The target was the bacterial FAD assembly factor SdhE: MNTQINKTKWKCRRGLRELDLLFRKFSGDHLETLSKEDFDMFNSILDLEDQPLYDFIFKGTSLGNQTQEDFILQHIKKFLKQ

The starting design was a 72-residue minibinder: QMSKTLARLIILIAKLLEEELKKNGGKMSREEMFRYARKYADEFIEYLEDDSEQEIFGDLAFKLVDIILENQ

The site on SdhE ran from its N-terminus along a helix bearing Thr3, Asn6, Lys7, Trp10 and Lys11, then through a loop containing Arg13, Arg14 and Gly15 to Arg17. Beside this basic stretch lay the acidic Glu49 and Asp50. The binder faced the site with its second and third helices. All structures and effects on binding described here were computed, not measured.

Trial 1 combined F34D and E55Q, which were predicted to destabilize the complex severely. In binder helix 2, Phe34 had rested against target Arg13, Arg14 and Gly15, while Glu55 in helix 3 only grazed the target. The variant could not be placed reliably. Losing the aromatic ring was the likelier cause, though the two mutations were not separated.

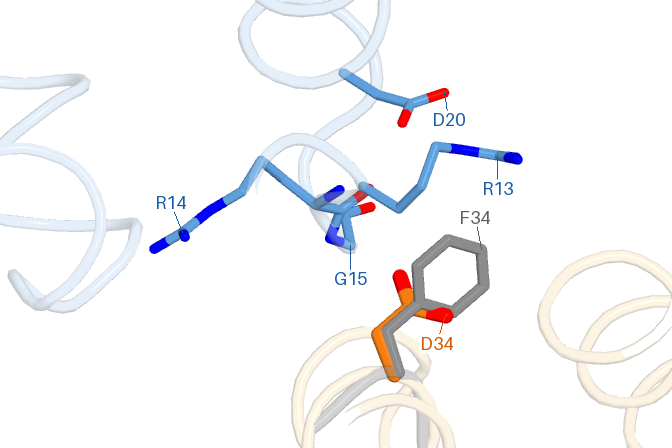
F34D overlaid on the earlier pose, with the old side chain in gray, the new one in orange, and target Arg13, Arg14, Gly15 and Asp20 in blue. Throughout, dashed lines are the polar contacts of just the one model drawn; some don't hold up in repeat predictions, and the text doesn't count them.

Trial 2, E31S, made the design far more likely to bind, by the model. Glu31 in binder helix 2 had held its negative charge near target Glu49 and Asp50. The small, neutral serine stayed against Asp50 and formed a hydrogen bond with it, apparently turning repulsion into attraction. This variant became the working design.

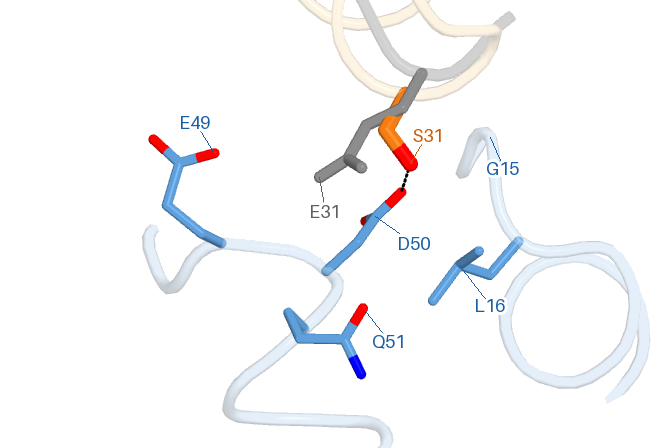
E31S beside target Gly15, Leu16, Glu49, Asp50 and Gln51.

Trial 3 introduced R38K, Q54R and F62I, and modelled binding became much less likely. Binder Arg38 had lain against target Trp10 and Lys11 and hydrogen-bonded to the Arg13 backbone. Binder Gln54 had hydrogen-bonded to target Thr3 and Asn6, and binder Phe62 had covered target Trp10 and Arg13. With all three altered, no dependable pose emerged, and no single mutation could be blamed.

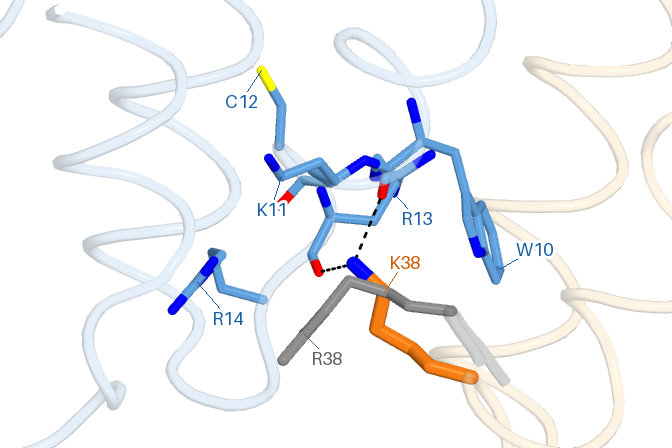
R38K with the target stretch from Trp10 to Arg14.

In trial 4, A41L, D50T and E53D together were predicted to stabilize the complex. Position 41 in binder helix 2 touched target Trp10 before and after, and the larger leucine plausibly covered the indole ring better. The binder's new loop residue Thr50 only brushed target Min1's position at the chain start, Met1, and its position 53 had no lasting contact either way. Leucine was the easiest explanation, but was not tested alone. All three were carried forward.

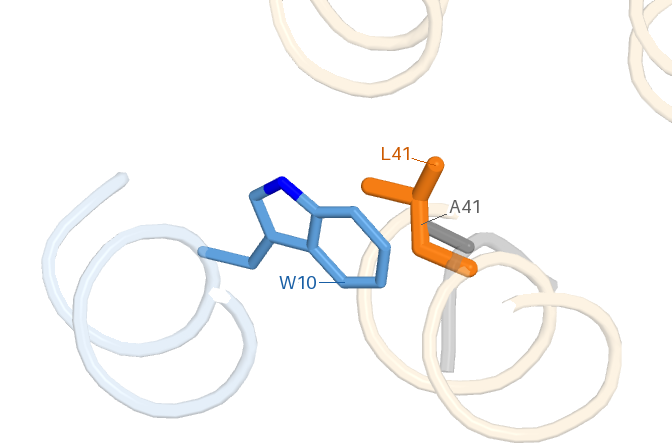
A41L next to target Trp10.

Trial 5, E49R, left the predicted stability essentially unchanged. The binder's Glu49, in a loop, had made only glancing contact with target Met1, and arginine found no regular partner. Charge seemed to matter little at this edge position, and the mutation was not kept.

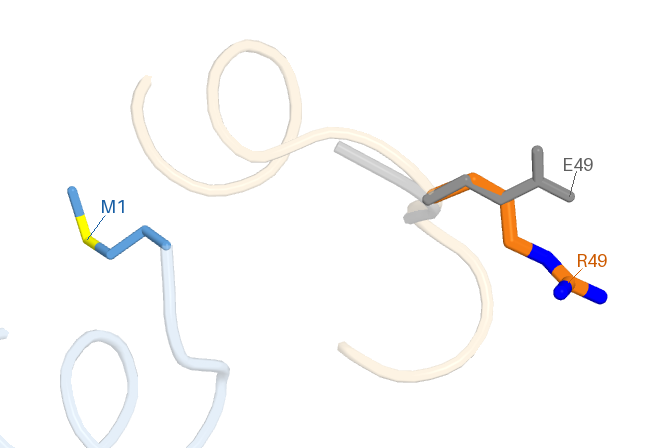
E49R near target Met1.

Trial 6 paired F34Y with E55V, and the model found the design more likely to bind. Binder Tyr34 lay against target Arg13, Arg14 and Gly15 just as phenylalanine had. Binder Val55 lightly touched target Asn6, whereas Glu55 had no consistent contact in the working design. These small differences did not explain the gain. Both mutations joined the working design.

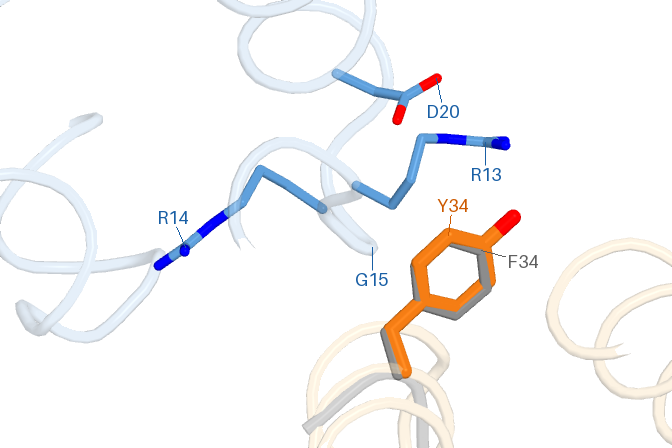
F34Y with target Arg13, Arg14, Gly15 and Asp20.

Trial 7 brought F44L, I45V and D51N, which were predicted to destabilize the complex greatly. Binder Phe44 had no persistent target contact, but Ile45 had nestled among target Thr3, Lys7 and Trp10. Binder Asp51 had touched target Met1 and hydrogen-bonded to Asn6. The model no longer settled on a binding mode, perhaps because valine had less reach, because asparagine lacked the charge, or both.

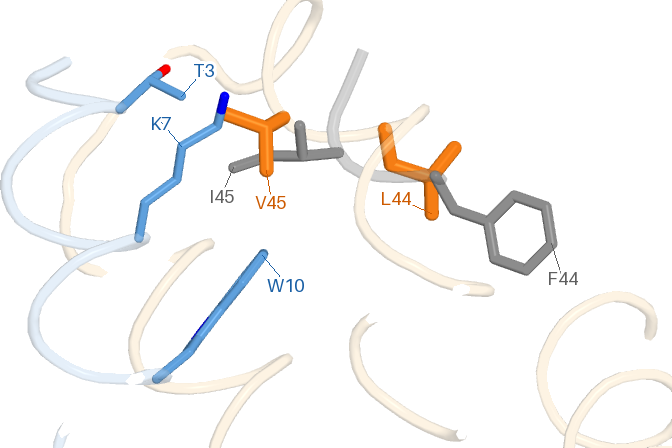
I45V and F44L overlaid on the earlier pose, with target Thr3, Lys7 and Trp10.

Trial 8, Q54E, left the design far less likely to bind, by the model. Gln54 in binder helix 3 had hydrogen-bonded to target Thr3 and Asn6. Glutamate kept the Asn6 bond and the contact with target Met1 but lost the Thr3 bond, and binder Asp51 lost its own bond to Asn6. An amide can both donate and accept hydrogen bonds, whereas a carboxylate only accepts, and the new charge may also have repelled Asp51.

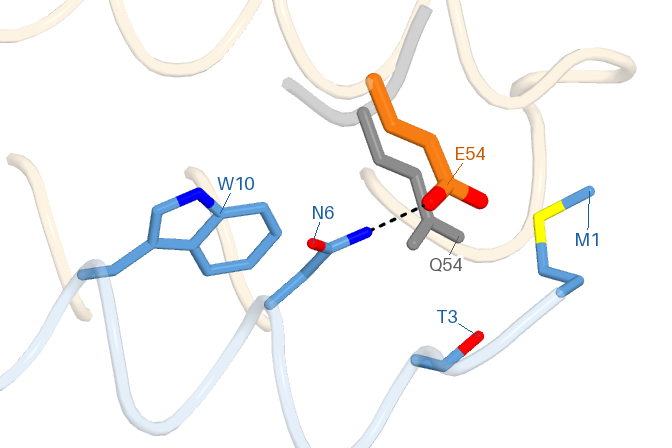
Q54E among target Met1, Thr3, Asn6 and Trp10.

In trial 9, R35K, L41N and E49A were predicted to destabilize the complex sharply. Binder Lys35 preserved arginine's salt bridge to target Glu49, and the binder's own position 49 gave up only a marginal contact. Binder Asn41 still met target Trp10, but set a polar amide where a hydrophobic side chain had been. That made L41N the leading suspect, though an unproven one.

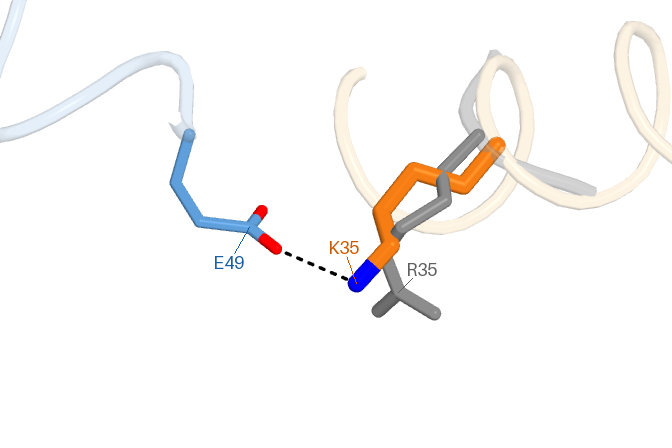
R35K opposite target Glu49.

Trial 10, R30I, made modelled binding much less likely. Arg30 in binder helix 2 had hydrogen-bonded to the backbone of target Gly15 and leaned on Gly15 and Arg17. With isoleucine, whose side chain cannot form that bond, the binder's placement became uncertain. Arginine's reach and hydrogen bond apparently outweighed the cost of sitting near another positive charge.

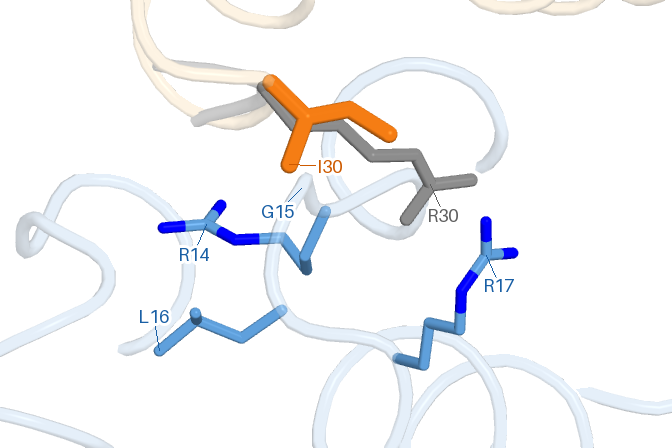
R30I overlaid on the earlier pose, with the target stretch from Arg14 to Arg17.

Trial 11 combined R30K, Y34W and R38H, and was predicted to destabilize the complex strongly. Binder Lys30 still touched target Gly15 but lost the backbone bond and the Arg17 contact. Binder Trp34 bonded to the target's Arg13 backbone but no longer covered Arg14 or Gly15, while binder His38 bonded to the backbone of target Trp10 instead of Arg13. Together, these seemingly conservative swaps appeared to fit the target loop less well.

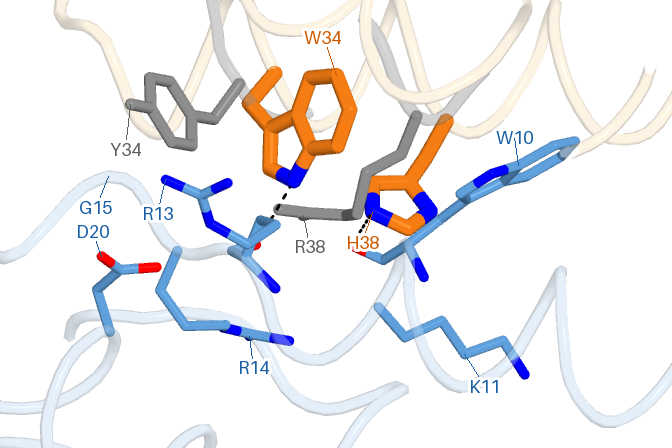
R38H and Y34W with target Trp10, Lys11, Arg13, Arg14 and Gly15.

With Y34R, R35E and V55F in trial 12, the design was far less likely to bind, by the model. No trustworthy pose was available, but the earlier contacts suggested two charge conflicts. Binder Arg34 would have faced target Arg13 and Arg14, and binder Glu35 would have faced target Glu49, formerly its position's salt-bridge partner. The part played by the bulkier binder Phe55 was unknown.

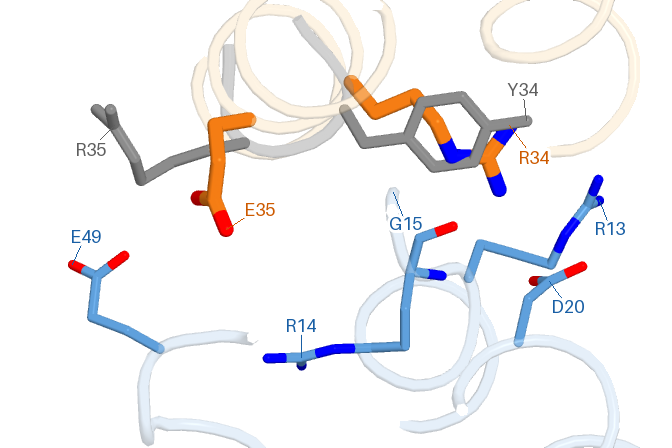
Y34R and R35E with target Arg13, Arg14, Gly15 and Glu49.

Trial 13, Y34F, was about neutral for predicted stability. Both rings lay against target Arg13, Arg14 and Gly15, and binder Asp51 picked up a contact with target Asn2. The hydroxyl therefore seemed dispensable, which suggested that E55V had supplied the gain in trial 6. The working design retained Tyr34.

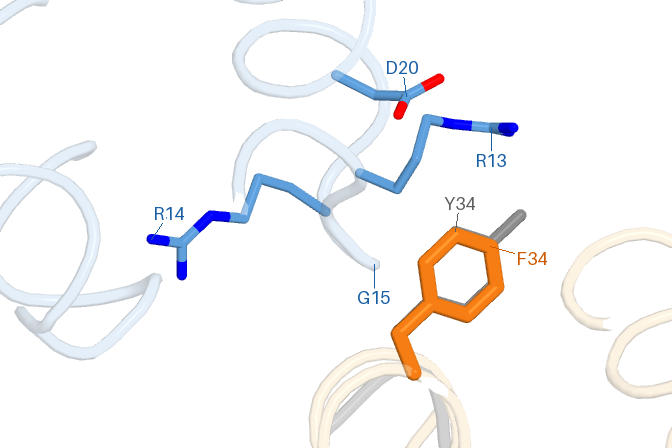
Y34F with target Arg13, Arg14, Gly15 and Asp20.

Trial 14, D42I, was predicted to stabilize the complex. Asp42 in binder helix 2 had formed a salt bridge with target Lys7. Isoleucine instead packed against Lys7 and Lys11, and binder Arg38 gained contact with target Arg14. Lysine carries a long hydrocarbon stem beneath its charge, and covering those stems may have been worth more than the ion pair. The mutation was kept.

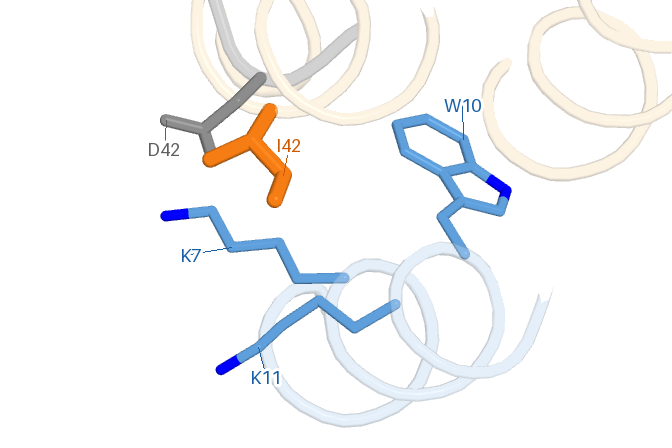
D42I beside target Lys7, Trp10 and Lys11.

Trial 15 introduced R35K, D51N and L60I, and the model judged binding much less likely, finding no convincing arrangement of the two chains. Binder Leu60 had made no sustained target contact, and Lys35 had managed the salt bridge to target Glu49 in trial 9. Suspicion therefore fell on D51N, which had also been part of trial 7.

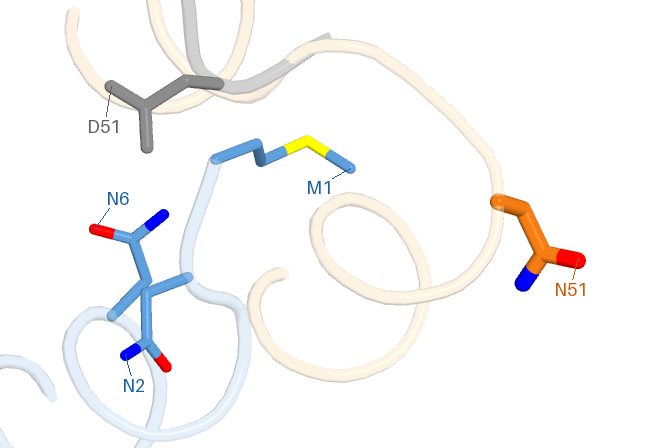
D51N overlaid on the earlier pose, with target Met1, Asn2 and Asn6.

Trial 16, D51N alone, was predicted to destabilize the complex severely. Asp51 in binder helix 3 had rested on target Met1 and hydrogen-bonded to Asn6, and its near twin in shape left the pose unresolved. The charged carboxylate was probably the better hydrogen-bond acceptor here. This mutation could have accounted for trials 7 and 15, leaving the effects of its companions there unknown.

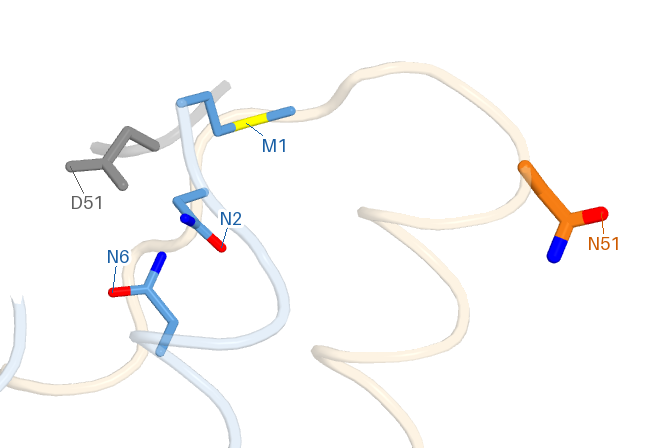
D51N on its own, overlaid on the earlier pose near target Met1, Asn2 and Asn6.

The best design overall was the working design from trial 14, carrying E31S, F34Y, A41L, D42I, D50T, E53D and E55V. Its interface was predicted with confidence, and by the model it was far more likely to bind than the starting design.

Its sequence was: QMSKTLARLIILIAKLLEEELKKNGGKMSRSEMYRYARKYLIEFIEYLETDSDQVIFGDLAFKLVDIILENQ

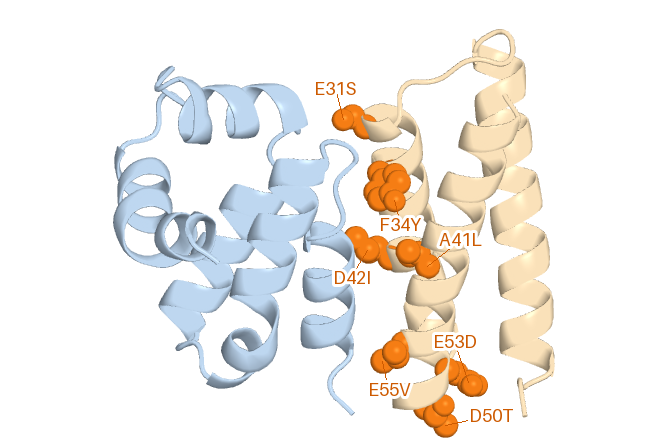
The whole final complex, with the target in pale blue, the binder in pale orange, and the side chains that differ from the start as orange spheres.

Against this target, the predictions favored hydrophobic cover for the helix around Trp10. Binder Leu41, Ile45, Phe57 and Phe62 surrounded that tryptophan, while Ile42 lay against target Lys7 and Lys11, and binder Glu46 supplied a salt bridge to Lys7. Along the target loop, they favored phenylalanine or tyrosine at binder position 34, flanked by arginines at 30 and 38 that bonded to the backbone of target Gly15 and Arg13.

At the polar edges, the predictions favored a small, neutral binder Ser31 against target Asp50, a positive binder Arg35 against target Glu49, and binder Asp51 and Gln54 at the target's N-terminal end. They argued directly against glutamate at binder position 31 or 54, isoleucine at 30 and asparagine at 51. Less certainly, because the evidence came from combined mutations, they disfavored a charged residue at 34, an acid at 35, a polar residue at 41 and replacement of Arg38.